Designing a minibinder against Thermosporothrix peroxiredoxin

Target sequence: MANEISVHATLDGKMRFQAETGSGFTLSMDAAPESGGENSAPRPTEVMLASLAGCTGITLVSILRKQRQEITSYELHLRSERTSAPGTYTTITVEHVLSGPTLTLARVERALELAEQHCTVGILLGKALEIKHTVRLVEHA

Starting binder: VEKPLRYARDENGNLIVYIYVRKRERRFKDGRRSTIEAYGEIRIPNATEEEAREVVRRYRRRFQ

Here is the predicted structure of the unmutated complex.
Amino acid sequence: MANEISVHATLDGKMRFQAETGSGFTLSMDAAPESGGENSAPRPTEVMLASLAGCTGITLVSILRKQRQEITSYELHLRSERTSAPGTYTTITVEHVLSGPTLTLARVERALELAEQHCTVGILLGKALEIKHTVRLVEHA
Amino acid sequence: VEKPLRYARDENGNLIVYIYVRKRERRFKDGRRSTIEAYGEIRIPNATEEEAREVVRRYRRRFQ
Repeated sequence: MANEISVHATLDGKMRFQAETGSGFTLSMDAAPESGGENSAPRPTEVMLASLAGCTGITLVSILRKQRQEITSYELHLRSERTSAPGTYTTITVEHVLSGPTLTLARVERALELAEQHCTVGILLGKALEIKHTVRLVEHA
Repeated sequence: VEKPLRYARDENGNLIVYIYVRKRERRFKDGRRSTIEAYGEIRIPNATEEEAREVVRRYRRRFQ
């Protein structure tokens, strides 16, 4: 199918999994030692956050560049805390730290609002939990 | 309308000015919440807080 995505994952350690993506790349996941893993790779939950960072970041960059904005630097910092019972995540915070000669906060905010409507990972996660964004525009005087 | 300013210094002596600008909340048609908070940050070498006010005014449009 033209729009299918795929992953093939294999247990290759005590609790370690190696995943091969349909796009031709690999990544690994493992559990913490207190959960029976070997701490040899990121946790699945960390991969979840990384996926959101990538999806949001790529979408925002695409929109800003279409609007002819120049981005000098862009970092994302994501955090989430697990509730105690049931153990799940209720909020993810995403901090966007940007600089660029033509950026303004208003331009970034509007582009981020648009990105929220097109980032498929964020759309899915946002149905199950709250995603809060912070935009910080950095100037070097 | 003046925005709150906060100041810090880094290890190199740069004055860092943090400018809270706004918080916006909305709901999308699919029920998801959108929350975006916006901040400015200006890094100014070897500046006093008084000198920073002039610099903040120069960058005001960037943070609107």

Nothing here was measured; every structure and outcome is a computed prediction.

1. The starting binder is the first reference. Its third strand carries Arg32, which hydrogen-bonds to the backbone of target Glu116 and lies against target Ile123, Gly126 and Lys127, and Pro45, which grazes target Ala141. (Residues numbered 100 upward are always the target's, lower ones the binder's.) Is the p.Arg32Gln, p.Pro45Ser mutant predicted to bind better? No, worse. Gln32 bonds to the Lys127 backbone but loses Glu116 and Ile123, suggesting that arginine's reach matters.

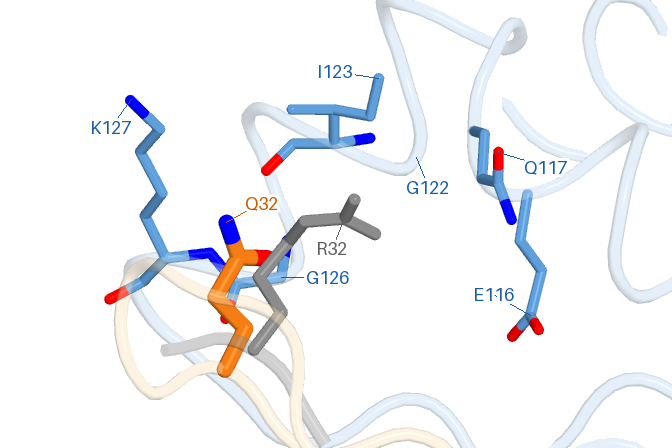
p.Arg32Gln near target Glu116, Ile123 and Lys127, with the old side chain gray, the new orange and target residues blue. These views use one predicted model apiece and draw its polar contacts as dashes; the text follows the consensus of the predictions, so the two can differ.

2. Arg24, on the second strand, forms a salt bridge with Glu113. In the binder's tail, Phe63 touches Leu105, Leu137 and Glu139, and Gln64 bonds to Ala106 through its backbone. Do p.Arg24His, p.Phe63Tyr and p.Gln64His enhance, reduce or preserve predicted affinity? They reduce it. His24 offers only hydrogen bonds, Tyr63 keeps only Leu105, and His64 loses contact. Lost charge pairing and packing may both contribute.

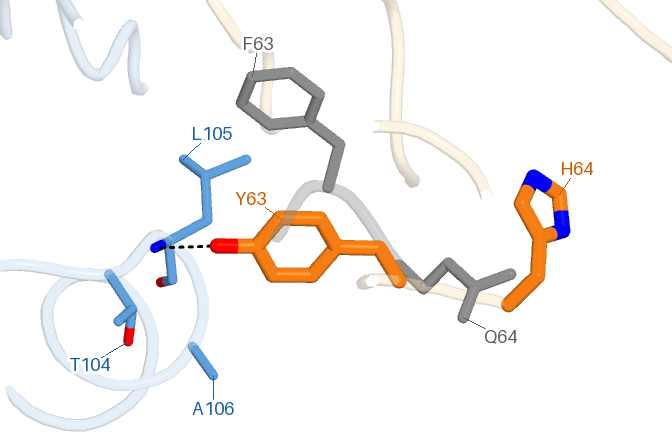
p.Phe63Tyr and p.Gln64His near target Leu105 and Ala106, with the old binder overlaid on the new pose.

3. Thr35 pairs backbones with His133 and touches Lys132, Ile44 rests on Ala141, and Phe63 covers two target leucines. Does predicted binding go up, go down or stay flat with p.Thr35Asn, p.Ile44Trp and p.Phe63Thr? Far down. No reliable pose emerges, so contacts cannot explain the drop.

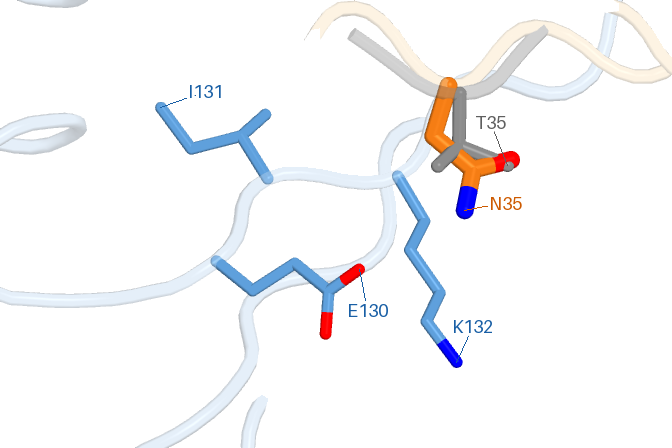
p.Thr35Asn near target Glu130, Ile131 and Lys132.

4. Ile36, on the third strand, packs against Leu112 and Glu113 of a target helix, while Phe63 sits on Leu105 and Leu137. Up, down or flat: modelled binding after p.Ile36Gly and p.Phe63Arg? Down. Gly36 only skims the target, Arg63 finds no steady partner, and Glu37 loses its backbone bond to His133. Removing two hydrophobic side chains probably leaves the leucines poorly covered.

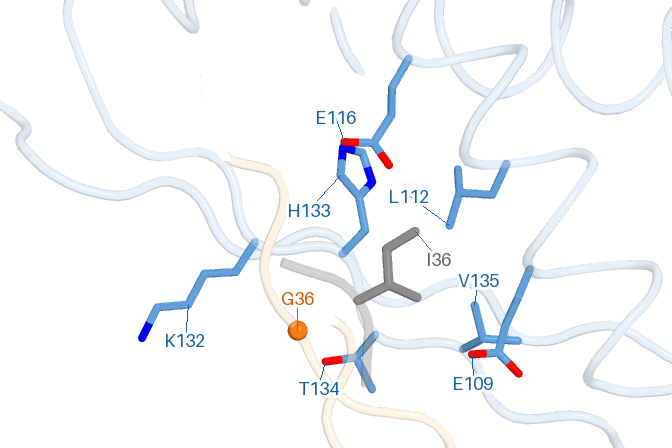
p.Ile36Gly near target Leu112 and His133.

5. Arg24 pairs with Glu113, Arg33 brushes Glu130 and Ile131, and Tyr59, in the binder's helix, touches Glu139 and Ala141. If we introduce p.Arg24Glu, p.Arg33Glu and p.Tyr59Glu, does predicted binding fall? Yes, sharply. Glu24 now faces Glu109 and Glu113, and Glu59 faces Glu139. Repulsion between like charges is the likely cause.

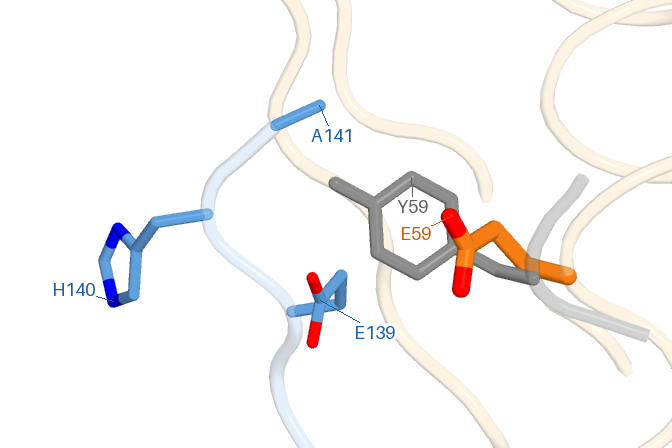
p.Tyr59Glu near target Glu139 and Ala141.

6. Arg26, on the second strand, bridges to Glu113, and Arg32 reaches from Glu116 to Lys127. Is the mutant with p.Arg26Gln and p.Arg32Asp predicted to be weaker or stronger? Much weaker. Gln26 makes hydrogen bonds but no salt bridge, and Asp32 hardly meets the target. A new Asp30–Lys127 bridge apparently cannot offset losing two positive charges beside an acidic helix.

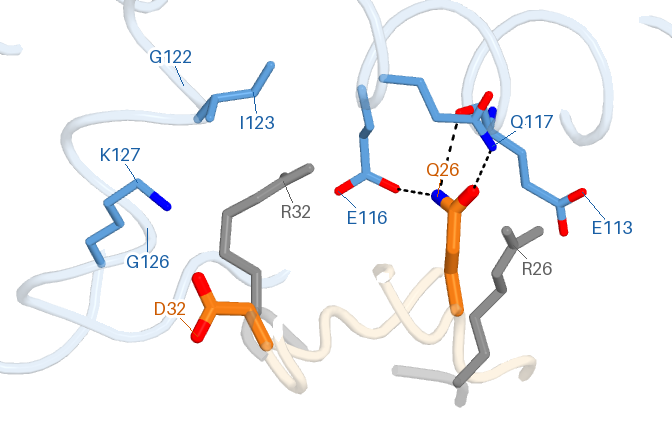
p.Arg32Asp and p.Arg26Gln near target Glu113, Glu116 and Lys127.

7. Arg43 touches Val138 and pairs backbones with Glu139 and Ala141. Arg62 bonds to the backbones of Gly100, Leu103 and Leu105 and bridges to Glu139, while Gln64 holds Ala106. Are p.Arg43Lys, p.Arg62Val and p.Gln64Leu expected to make a better binder? No, a far worse one. Lys43 keeps the pairing, but Leu64 loses its bond, and Val62 gives up Gly100, Leu103 and the salt bridge. Valine's lack of side-chain hydrogen-bond donors plausibly contributes.

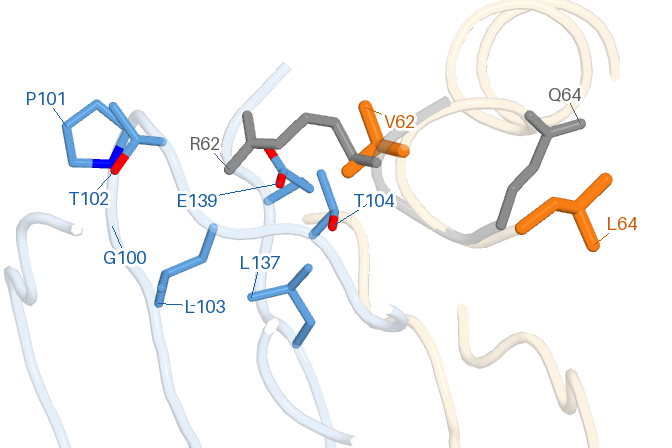
p.Arg62Val and p.Gln64Leu near target Gly100, Leu103 and Glu139.

8. Phe28 lies on Glu116 and Gln117, Thr35 on Lys132, and Ile36 on Leu112 and Glu113. How would you categorise the predicted effect of p.Phe28Asn, p.Thr35Asn and p.Ile36Gln on affinity? Affinity-reducing. Asn35 keeps its contacts and adds a bond to Glu130, but Asn28 disengages and Gln36 only grazes Leu112. These two polar replacements probably cost packing against the helix.

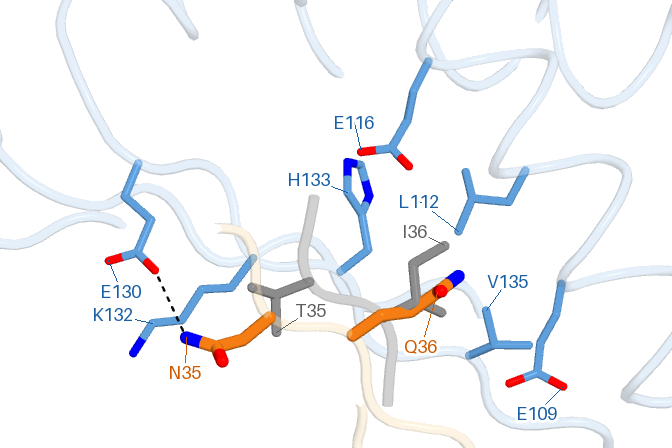
p.Ile36Gln and p.Thr35Asn near target Leu112, Glu130 and Lys132.

9. Glu37 pairs backbones with His133 and Val135, and Ala38 touches Leu105 and Glu109. Do p.Glu37Tyr and p.Ala38Asp send predicted binding up or down, or leave it flat? Steeply down. Tyr37 preserves the pairing, while Asp38 puts a negative charge beside Glu109 and against nonpolar Leu105, making it the likelier cause.

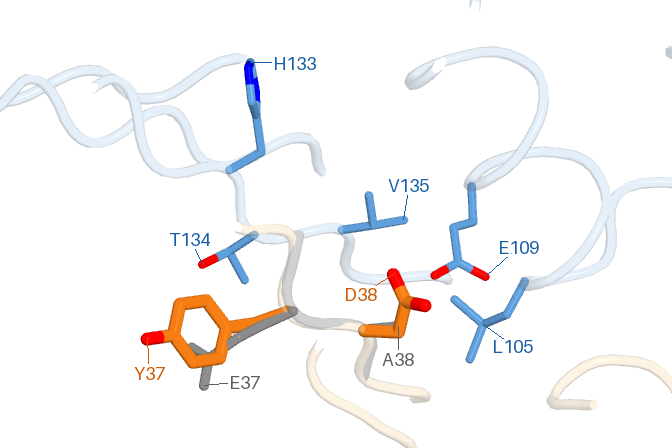
p.Ala38Asp and p.Glu37Tyr near target Leu105, Glu109 and Val135.

10. Phe28 and Ile36 both lean on the target helix, and Arg33 brushes Glu130. Up, down or flat: computed binding after p.Phe28Ala, p.Arg33Ala and p.Ile36Gly? Far down. Ala28 loses contact, while Ala33 and Gly36 barely reach the target. As in the earlier Gly36 mutant, Glu37 loses its bond to His133, so glycine may loosen the strand as well as remove packing.

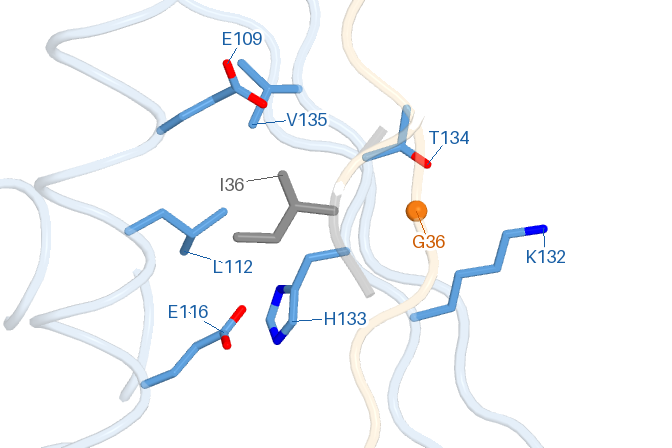
p.Ile36Gly near target Leu112, His133 and Val135.

11. Arg32 touches Glu116, Ile123, Gly126 and Lys127, while Gly40, on the same strand, grazes Leu105 and Leu137. If we introduce p.Arg32Gln and p.Gly40Glu, does predicted binding fall? Yes, greatly, and no trustworthy pose remains. Gln32 was less damaging alongside Ser45, which casts suspicion on Glu40, a charge placed beside two leucines.

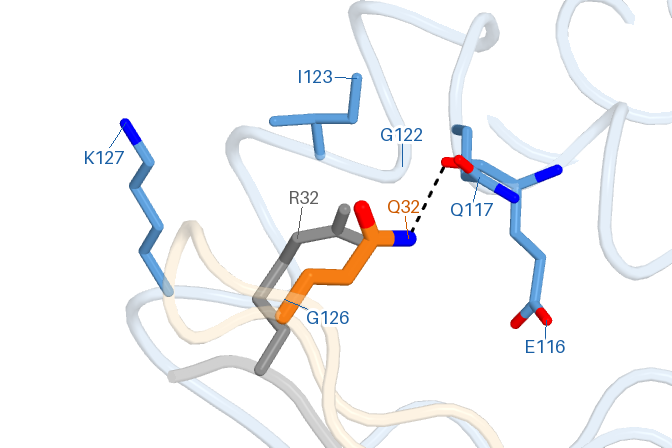
p.Arg32Gln near target Glu116, Ile123 and Lys127.

12. Arg32 and Arg62 bond to target backbone at opposite ends of the interface, and Ile42 touches Glu139. Weaker or stronger, by prediction: the binder with p.Arg32Ile, p.Ile42Val and p.Arg62Gly? Much weaker. The model cannot place this mutant with confidence, so blaming the two lost arginines is only a reasonable guess.

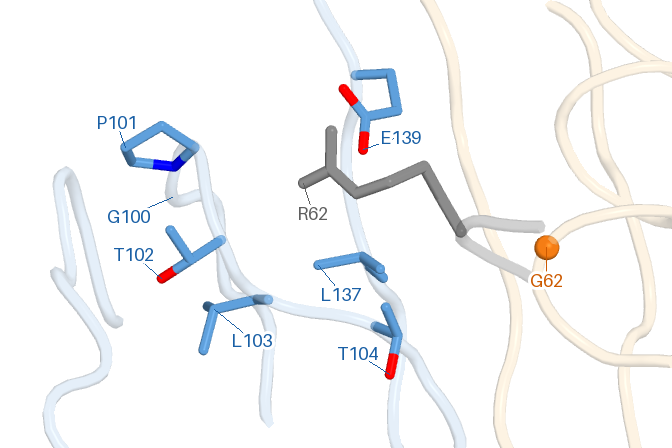
p.Arg62Gly near target Gly100, Leu103 and Glu139, with the mutant overlaid on the earlier pose.

13. Arg33 brushes Glu130, Ala38 touches Leu105 and Glu109, and Tyr59 rests on Glu139 and Ala141. Is the p.Arg33Lys, p.Ala38Leu, p.Tyr59His mutant predicted to bind better? Yes, and it becomes the reference. Lys33 packs against Glu130, Leu38 reaches Val135 too, and His59 hydrogen-bonds to Glu139. Fuller hydrophobic packing and a polar partner for Glu139 could each help; neither is tested alone.

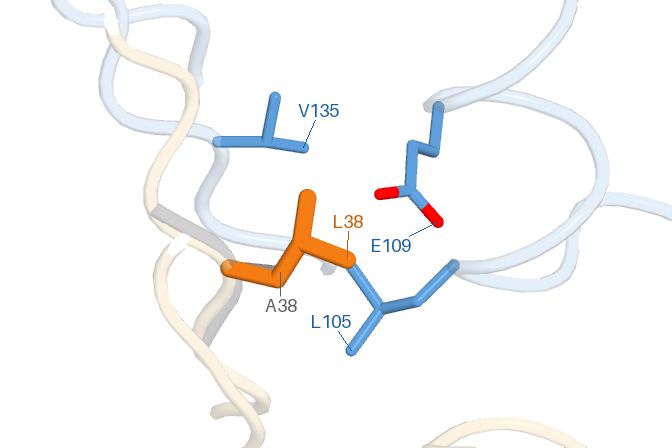
p.Ala38Leu near target Leu105, Glu109 and Val135.

14. Tyr39 touches Thr134 and Arg136, while Arg43 touches Val138 and sits near the like-charged Arg136. Do p.Tyr39His and p.Arg43Phe enhance, reduce or preserve predicted affinity? They enhance it, and both join the reference. Each position keeps its backbone pairing, His39 stays on Arg136, and Phe43 settles against His140. Relieved repulsion and new ring packing may explain the gain.

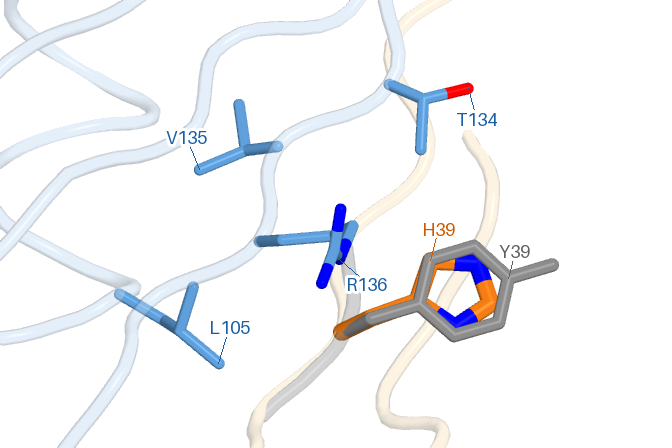
p.Tyr39His near target Thr134, Val135 and Arg136.

15. Glu2 has no steady target contact, Arg24 now bridges to Glu109, and Gly40 grazes Leu105 and Leu137. Does predicted binding go up, go down or stay flat with p.Glu2Lys, p.Arg24Lys and p.Gly40Phe? Far down. Lys24 switches to Glu113, and Phe40 packs on both leucines and Glu139. However, Ile42 and His59 stop packing on Glu139, and Arg62 releases Gly100, suggesting that the ring crowds its neighbours.

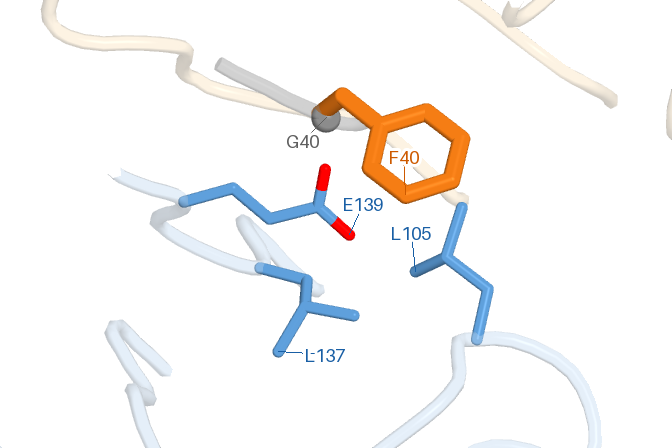
p.Gly40Phe near target Leu105, Leu137 and Glu139.

16. The reference still has Arg24 on Glu109 and Gly40 beside the leucines. Up, down or flat: modelled binding after just p.Arg24Lys and p.Gly40Phe? Down, though less steeply. The same neighbouring contacts disappear, again consistent with crowding. The comparison suggests that p.Glu2Lys carries its own cost, which no target contact explains.

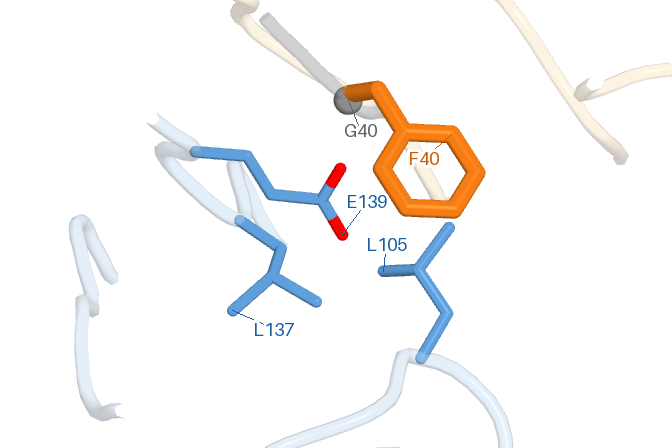
p.Gly40Phe beside target Leu105, Leu137 and Glu139.

17. Glu2 makes no lasting contact, Gly40 skims the leucines, and Val55, in the binder's helix, grazes Ala141. If we introduce p.Glu2Lys, p.Gly40Phe and p.Val55Ala, does predicted binding fall? Yes, sharply. Ala55 loses contact and Phe40 covers both leucines, while Ile42 loses Glu139 and Arg62 loses Gly100 and Leu103. This disruption recurs with Arg24 intact, pointing to Phe40.

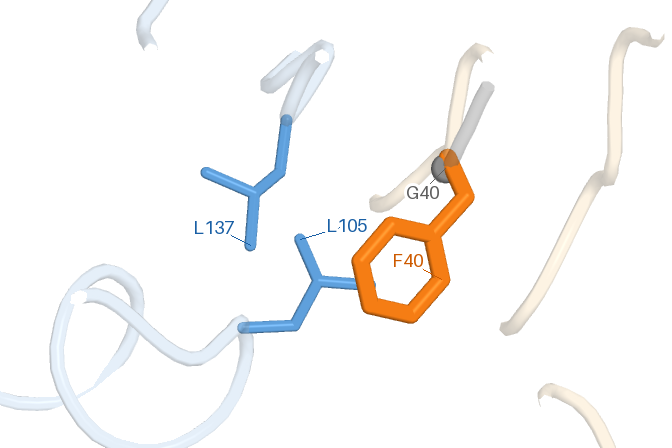
p.Gly40Phe near target Leu105 and Leu137.

18. In the current reference, Lys33 only brushes Glu130, Phe43 lies against His140, and His59 touches Glu139. Is the mutant with p.Lys33Arg, p.Phe43Tyr and p.His59Arg predicted to be weaker or stronger? Stronger, so all three are carried forward. The restored Arg33 packs on Glu130 and pairs backbones with Ile131, Tyr43 spans Val138 and His140, and Arg59 bridges to Glu139. Longer strand pairing, broader packing and charge matching may share the credit.

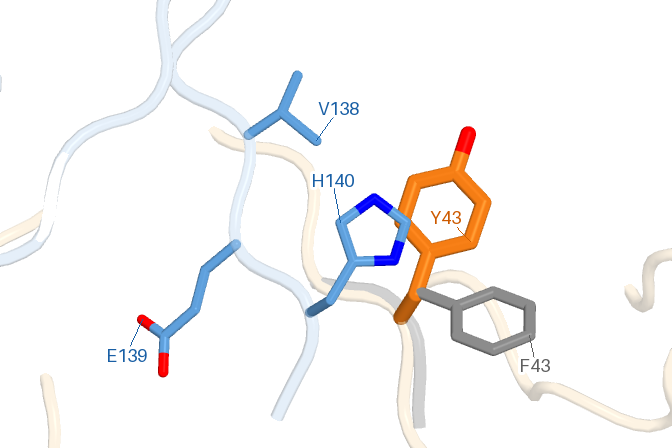
p.Phe43Tyr near target Val138, Glu139 and His140.

19. Val21, on the second strand, touches Leu105, Leu38 touches Leu105, Glu109 and Val135, and His39 lies on Arg136. Are p.Val21Ser, p.Leu38Val and p.His39Ser expected to make a better binder? No, a far worse one. Val38 keeps the same partners, but Ser21 leaves Leu105 and Ser39 leaves Arg136. The smaller side chains probably cover too little, although the backbone pairing at 39 survives.

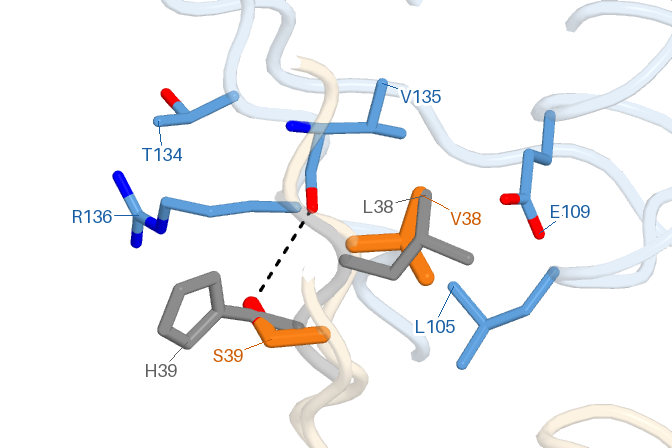
p.His39Ser and p.Leu38Val near target Leu105, Val135 and Arg136.

Mutant 18 is the best design overall, with a confidently modelled interface and far better predicted binding than the start. Its net replacements are p.Ala38Leu, p.Tyr39His, p.Arg43Tyr and p.Tyr59Arg.

Final binder: VEKPLRYARDENGNLIVYIYVRKRERRFKDGRRSTIELHGEIYIPNATEEEAREVVRRRRRRFQ

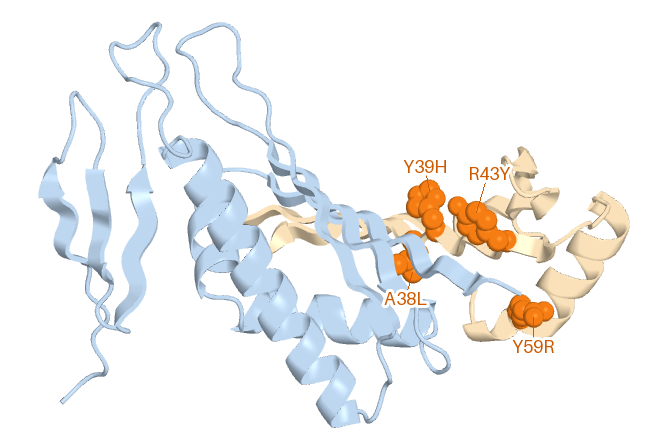
The final complex, with the target pale blue, the binder pale orange and side chains that differ from the start as orange spheres.

Every mutant combines replacements, so preferences at single positions remain inferences. The predictions favor a binder strand, residues 33 to 43, that pairs backbones with the target from Ile131 to Ala141. Around it they favor hydrophobic side chains: Val21, Leu38 and Phe63 on target Leu105, and Ile36 on target Leu112. Rings suit position 39, against target Arg136, and position 43, against Val138 and His140.

They also favor positive charge opposite the target's glutamates, with Arg22, Arg24 and Arg26 facing Glu109, Glu113 and Glu116, and Arg59 and Arg62 facing Glu139. Arg32 and Arg62 seem worth keeping for their hydrogen bonds to target backbone. Near target Arg136 the preference appears to reverse: binder Glu41 forms a salt bridge there, and the improved designs drop Arg43 for an aromatic residue.

The predictions argue against acidic side chains at 24, 32, 38 and 59, and against trading the hydrophobic contacts for small or polar residues. Position 40 appears best left as glycine, since glutamate there accompanies the loss of a reliable pose and phenylalanine gains contacts at its neighbours' expense.